Engineer: The target is guanylate kinase from Carnobacterium: MGIEQNKVILVLVGVSGSGKTTLANALEKTGIPKLVTTTTRPKREGEVEGLDYYFREMTEMSNIAFIENSLYNHYLYGLTVDTVEKGLDFHDVMSVVLDKNGAAALKEVNPFYTKIIYLHISEDEIQKRMEKRGDSLESIQQRLAFARETNEFEAPVETDLTLPVQDVEKSVECILSFIKNGLQ

The starting design is a 93-residue minibinder: SSPRMRALVAKKDELKKMARKSSGETPEMSKLFDEIISESEEMIDEGLTEDEVPDMGYVLVNLRNYFPGREEDELRALFERSLQIGKELEAAQ

Modelled complex:
């Protein structure tokens, strides 16, 4: 391990419904802050600026540098360079939820700090979870079709750790162990 | 999203992939960049639908982000025009 390898950005990747946000929240309770992404989606009731997202108008986006961004339902979502730089200034370990493209982009820009954690879940199991959540059949099938088209059931090529979707406490333990080993 | 807008986003995605694999702008990247700019201008001139306005914003933001300094004045003008269309569509409701 290099003498400057004291920083880690954990990038949580997995199909929608795989529990990425739950895991990020659980990691936060252990003292690993989340990097907050930016969106043009309007803030919903109960969401908090700077905690759930940085909510911005599209007019503000032309002057913002993104590590990566994507378009979903006509809204832009992305991780900014400023957020990553400030995160690294203030924290040794942090997490962020990104899609595969965002994870790859961040790894390319910060290869020494970025560790991609893929949460694996079968298509059958994710469908069962969405049904229990009360999602409509149409919504479930659209989400599964999208996940297949974007290869979300496969780990990114540059994945550093693959975890099964499991009890969140177990996943936290695995990640903390992974971080400790990488600091050696 | 309209077929034309989806095609434009796909071209932007292709250009983005090229930019990640290259240490600099290649002739192929330059050609694709110019095609995206030209198509964007045509679509803006013809008028954007309500759903196309944010998607055009997304395309133009990406061009600036991955190709900083290239055609900066033109990109800014196109972006401002696309946002103005959105304001006009909102006001007409």
């Amino acid at each position: 391990m290099g003498i400057e390898q004291n920083k880690v950005i954990l990038v949580l990747v997995g199909v929608s419904g795989s529990g990425k946000t739950t895991l990020a929240n659980a990691l936060e309770k252990t003292g690993i802050p989340k990097l907050v992404t930016t969106t043009t989606r309007p803030k919903r009731e109960g969401e908090v600026e700077g905690l759930d997202y940085y909510f911005r108008e599209m007019t503000e986006m032309s002057n913002i540098a993104f590590i990566e961004n994507s378009l979903y339902n006509h809204y832009l979502y992305g991780l900014t360079v400023d957020t990553v730089e400030k995160g690294l200034d203030f924290h040794d370990v942090m997490s962020v939820v990104l899609d595969k493209n965002g994870a790859a982009a961040l790894k390319e820009v910060n290869p020494f700090y970025t560790k991609i954690i893929y949460l694996h879940i079968s298509e059958d199991e994710i469908q069962k979870r969405m049904e229990k959540r009360g999602d409509s059949l149409e919504s479930i099938q659209q989400r599964l079709a999208f996940a297949r088209e974007t290869n979300e059931f496969e780990a990114p090529v540059e994945t550093d750790l693959t975890l099964p979707v499991q009890d969140v406490e177990k996943s936290v333990e695995c990640i903390l162990s992974f971080i400790k080993n990488g600091l050696q | 999203s309209s077929p034309r807008m989806r095609a434009l986003v796909a071209k932007k995605d292709e250009l983005k992939k090229m930019a990640r694999k290259s240490s600099g702008e290649t002739p192929e990247m330059s050609k694709l960049f110019d095609e995206i700019i030209s198509e964007s201008e045509e679509m803006i001139d013809e008028g954007l639908t309500e759903d196309e306005v944010p998607d055009m914003g997304y395309v133009l933001v990406n061009l600036r982000n991955y190709f900083p300094g290239r055609e900066e004045d033109e990109l800014r003008a196109l972006f401002e025009r696309s946002l103005q269309i959105g304001k006009e569509l909102e006001a007409a409701q």

How does it sit?

Analyst: Every structure and outcome here is computed, and none is confirmed by experiment. Binder helix 3 runs along the target from H74 to S62. Helix 1 forms salt bridges with target E68, while helix 4 rests against target M58 and T59.

Engineer: Take the binder mutations V to D at position 9, K to M at 16, R to S at 20 and N to Q at 65.

Analyst: V9 has no lasting contact, K16 and R20 pair with target E68, and N65 hydrogen-bonds to the target's F66 backbone. This mutant badly underperforms in silico and has no reliable pose. Removing both positive charges near E68 may contribute.

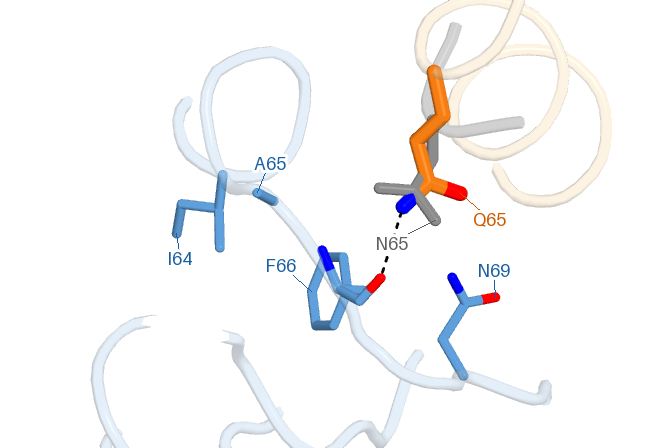
N to Q at position 65, with the old side chain gray, the new one orange, and target A65, F66 and N69 blue. Dashes in these pictures mark polar contacts in a single prediction; the text goes by what most predictions agree on, which may be fewer bonds.

Engineer: What about N to H at position 62?

Analyst: N62 hydrogen-bonds to target N69. The predicted effect is strongly negative, and the binder's placement becomes uncertain. The bulkier ring probably cannot reproduce the small amide's bonding geometry.

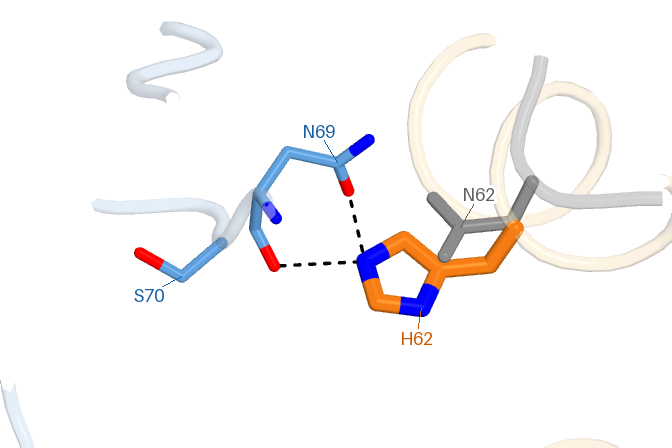
N to H at position 62, beside target N69 and S70.

Engineer: And S to P at position 1, K to E at 16, R to K at 20 and L to S at 83?

Analyst: S1 grazes target H74, K16 and R20 pair with target E68, and L83 lies against target M58 and T59. The mutant comes out behind in the prediction, without a dependable pose. Glutamate at 16 may repel E68, though its effect isn't isolated.

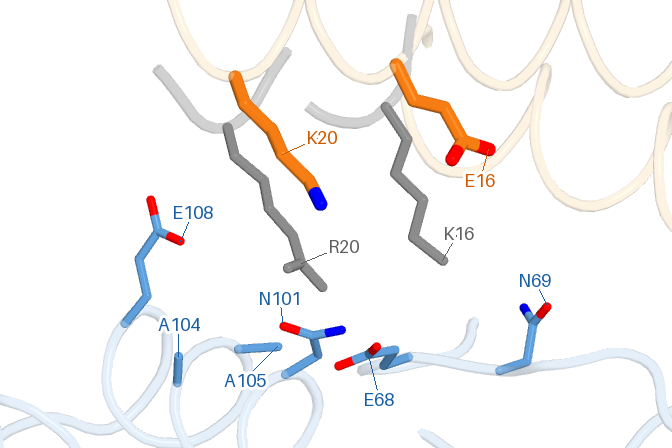
R to K at position 20 and K to E at 16, with target E68 and N69.

Engineer: P to L at position 54, D to N at 55, V to L at 61 and R to S at 64?

Analyst: On the target, P54 meets H74, D55 meets L71 and H74, V61 meets M61 and F66, and R64 bonds to the S62 backbone. This is a poorer predicted binder. Its pose is unresolved, so no single mutation can be blamed.

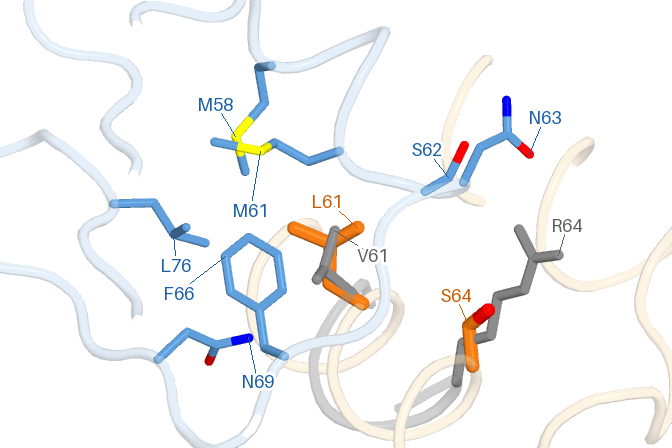
V to L at position 61 and R to S at 64, near target M61, S62 and F66.

Engineer: What does F to H at position 79 do?

Analyst: F79 covers target M58, T59 and S62. The mutation is predicted to destabilize the complex greatly, leaving no clear arrangement. That patch seems to need a large hydrophobic face, which a smaller, polar ring cannot supply.

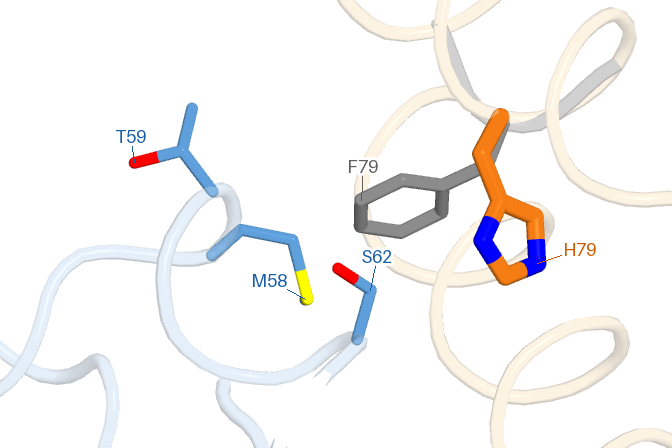
F to H at position 79, overlaid on the parent's pose beside target M58, T59 and S62.

Engineer: And N to Q at position 65 alone?

Analyst: N65 leans on target F66 and bonds to its backbone. The mutant outperforms the parent in silico and replaces it. Q65 keeps the backbone bond, binder D55 gains packing against target H74, and binder Y66 loses its bond to target E68. The longer amide may let the helix settle more comfortably. The first mutant's loss therefore likely involves its other mutations.

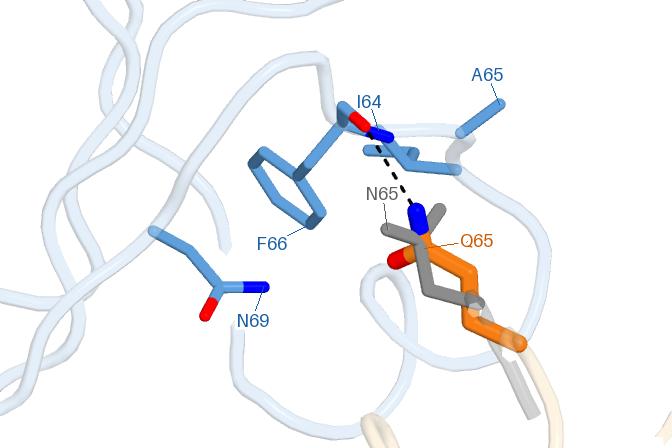
N to Q at position 65, beside target I64, A65 and F66.

Engineer: I to K at position 37 with S to A at 82?

Analyst: Neither has a persistent target contact. The prediction is essentially unchanged, so the parent stays. The new residues also make no lasting contact, which probably explains the tolerance.

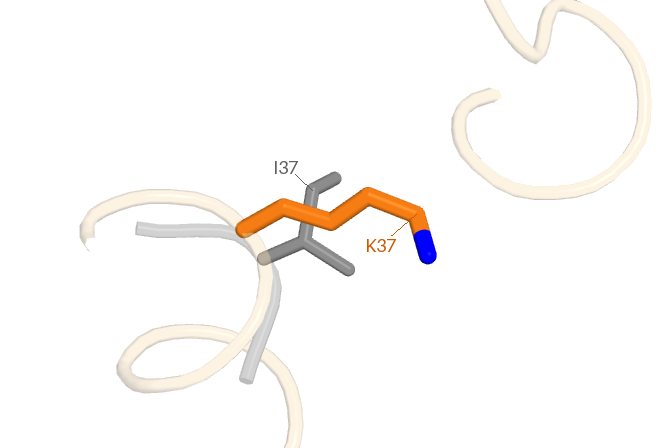
I to K at position 37, with no target residue close enough to draw.

Engineer: How about P to E at position 54 and F to V at 79?

Analyst: P54 rests on target H74, and F79 on the patch around target M58. The mutant falls far behind in the prediction and cannot be placed reliably. Shrinking F79 is a plausible cause, although the new charge could also matter.

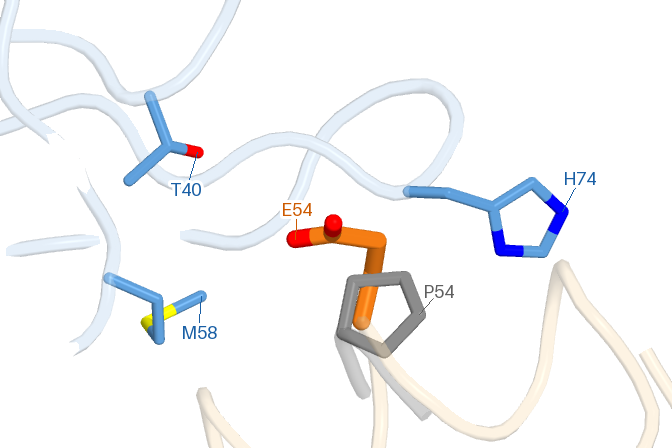
P to E at position 54, with target T40, M58 and H74.

Engineer: And P to S at position 54?

Analyst: That replaces the ring lying against target H74. The mutant is about level in silico and isn't carried forward. Serine still contacts H74, and binder D51 now bonds to that histidine through its side chain instead of its backbone. Proline itself appears dispensable.

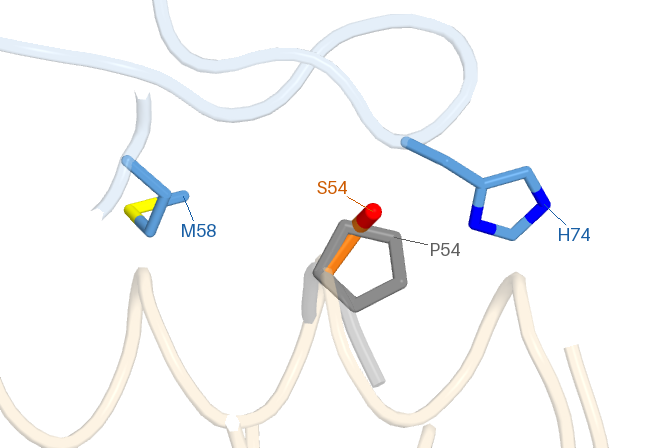
P to S at position 54, near target M58 and H74.

Engineer: V to I at position 61, R to Q at 64, Q to W at 65 and F to G at 79?

Analyst: In the parent, these meet target M61, S62, F66 and the M58 patch, respectively. The predicted effect is negative. I61 adds contact with target M58, Q64 only skims target S62, and W65 covers target A65 and F66 while keeping the backbone bond. G79 makes no lasting contact, binder L83 loses target M58, and binder Y58 loses target N69. Losing the phenyl ring may outweigh the added packing.

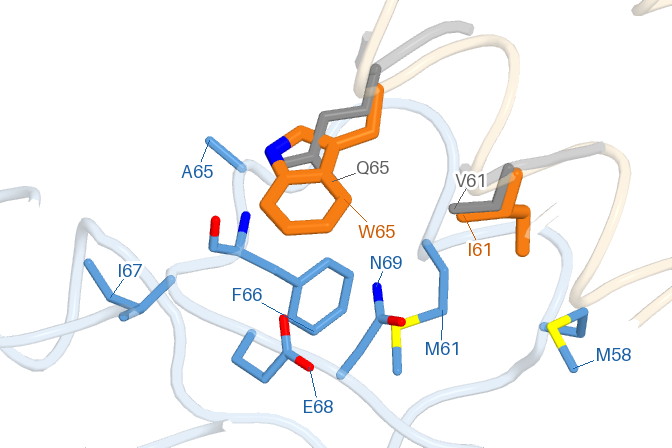
Q to W at position 65 and V to I at 61, with target M58, M61, A65 and F66.

Engineer: What about R to F at position 20 and D to G at 51?

Analyst: In this parent, R20 only brushes target E68, A105 and E108, while D51 lies against target H74 and bonds to it through the binder backbone. The mutant is a much poorer predicted binder. F20 finds no steady partner, and G51 keeps the bond but loses the packing. Lost charge attraction or a helix loosened by glycine could be responsible.

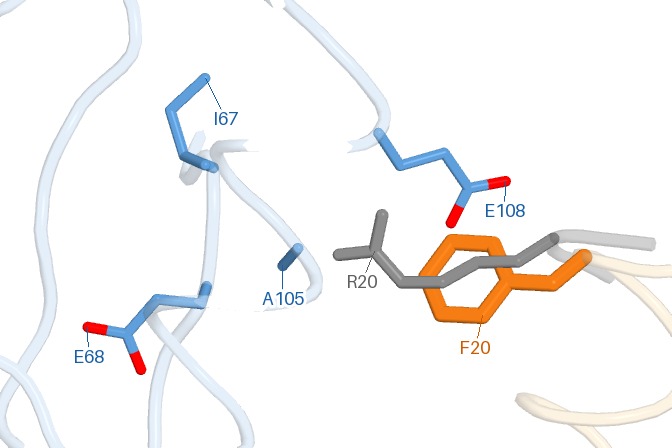
R to F at position 20, near target E68, A105 and E108.

Engineer: V to K at position 9, P to H at 54, Y to L at 58 and Q to V at 65?

Analyst: On the target, V9 grazes L71, P54 meets H74, Y58 spans N69, S70, L71 and L76, and Q65 bonds to F66. The mutant underperforms heavily in silico, with no trustworthy pose. Leucine may be unable to replace tyrosine's broad face, but that mutation isn't isolated.

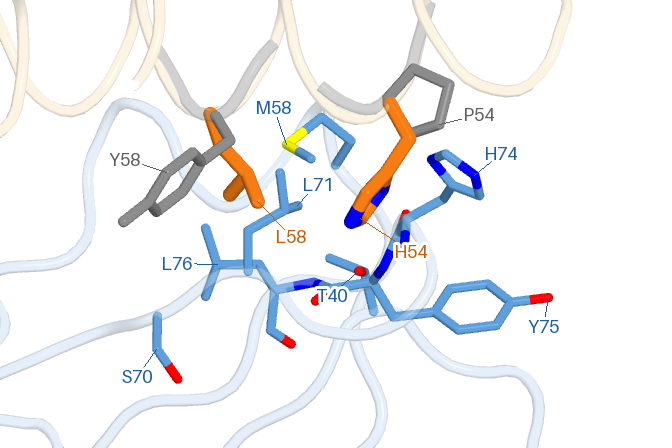
Y to L at position 58 and P to H at 54, overlaid on the parent's pose near target L71, H74 and L76.

Engineer: V to K at position 9, R to V at 20, N to D at 62 and L to V at 83?

Analyst: V9 and R20 make glancing contacts, N62 bonds to target N69, and L83 sits on target M58 and T59. The predicted effect is sharply negative, and the pose is undetermined. Given the histidine result, losing the amide at 62 is one suspect.

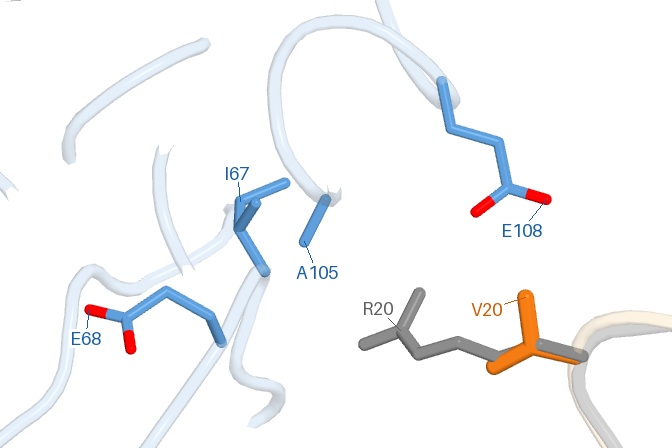
R to V at position 20, overlaid on the parent's pose beside target E68, A105 and E108.

Engineer: K to Y at position 16 with R to V at 64?

Analyst: Here K16 just reaches target N69, and R64 hydrogen-bonds to target S62. The mutant comes out ahead in the prediction and becomes the parent. Y16 grazes target I67 and A105, V64 skims S62, and binder R76 gains hydrogen bonds to target S62 and N63. Removing the long arginine may make room for R76, though neither mutation is tested alone.

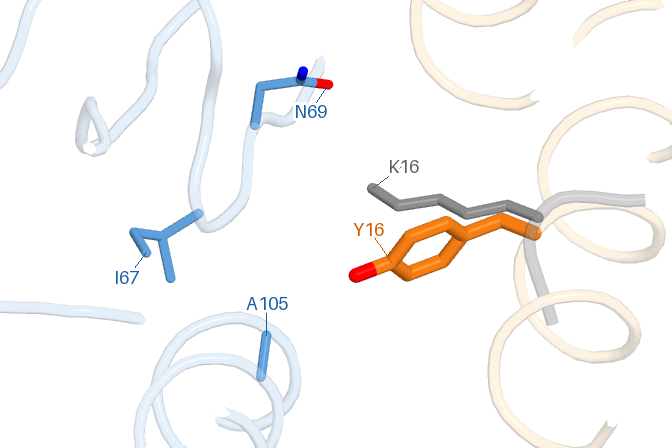
K to Y at position 16, with target I67, N69 and A105.

Engineer: Y to K at position 16, M to Q at 29, K to R at 31 and V to I at 64?

Analyst: Y16 and V64 have those light contacts, while M29 and K31 have no steady ones. The combination is predicted to stabilize the complex and is carried forward. K16 forms a salt bridge with target E68, I64 still skims target S62, and Q29 and R31 stay off the interface. The salt bridge may help, but the credit belongs to the set.

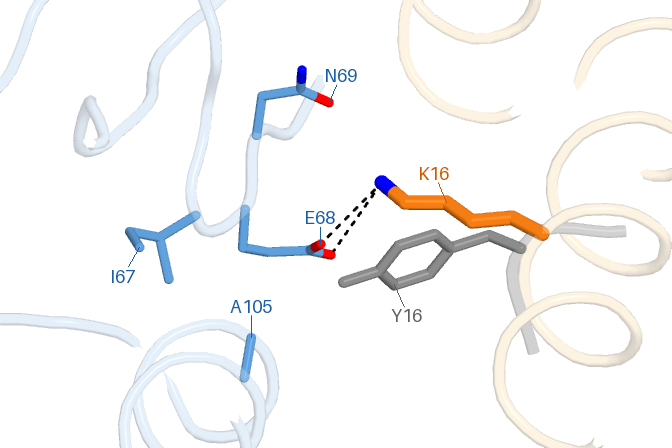
Y to K at position 16, near target I67, E68 and N69.

Engineer: K to E at position 16, D to V at 51, D to S at 55 and F to K at 79?

Analyst: K16 pairs with target E68, both aspartates hold target H74, and F79 covers the target's M58 patch. This is a far poorer predicted binder, with no settled pose. Disturbing all three sites probably removes too much support.

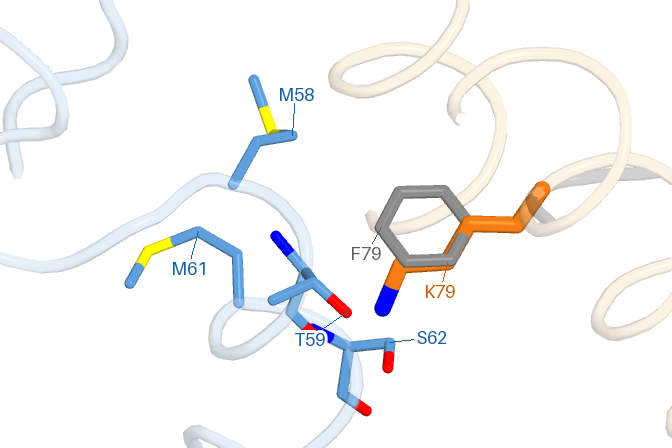
F to K at position 79, overlaid on the parent's pose beside target M58, T59 and S62.

Engineer: Which design is best overall?

Analyst: The current parent, a far better predicted binder than the start. It carries M to Q at position 29, K to R at 31, R to I at 64 and N to Q at 65: SSPRMRALVAKKDELKKMARKSSGETPEQSRLFDEIISESEEMIDEGLTEDEVPDMGYVLVNLIQYFPGREEDELRALFERSLQIGKELEAAQ

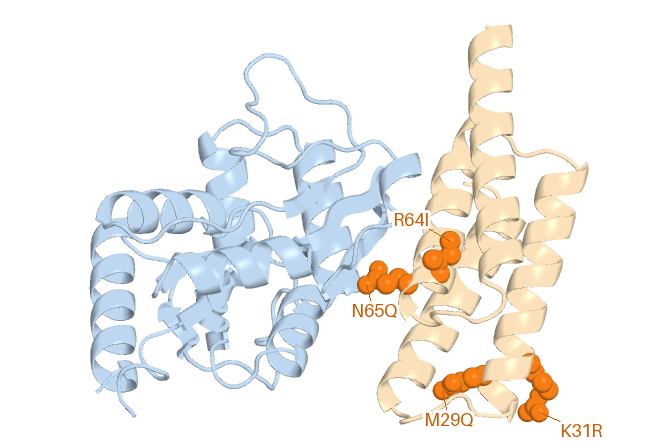
The final complex, with the target pale blue, the binder pale orange and side chains that differ from the start as orange spheres.

Engineer: What does this target want from a binder?

Analyst: The predictions favor a large hydrophobic ring at 79, alongside L83, over target M58 and T59. They also favor asparagine at 62 for target N69 and glutamine at 65 for the target's F66 backbone. Single mutations support the choices at 62, 65 and 79.

Less directly, they favor Y58's broad face, D51 and D55 around target H74, positive residues at 16 and 20 near target E68, and a branched nonpolar residue at 64, with R76 bonding to target S62 and N63. Position 54 accepts proline or serine. They argue against small or polar residues at 79, histidine at 62 and, more tentatively, a negative charge at 16.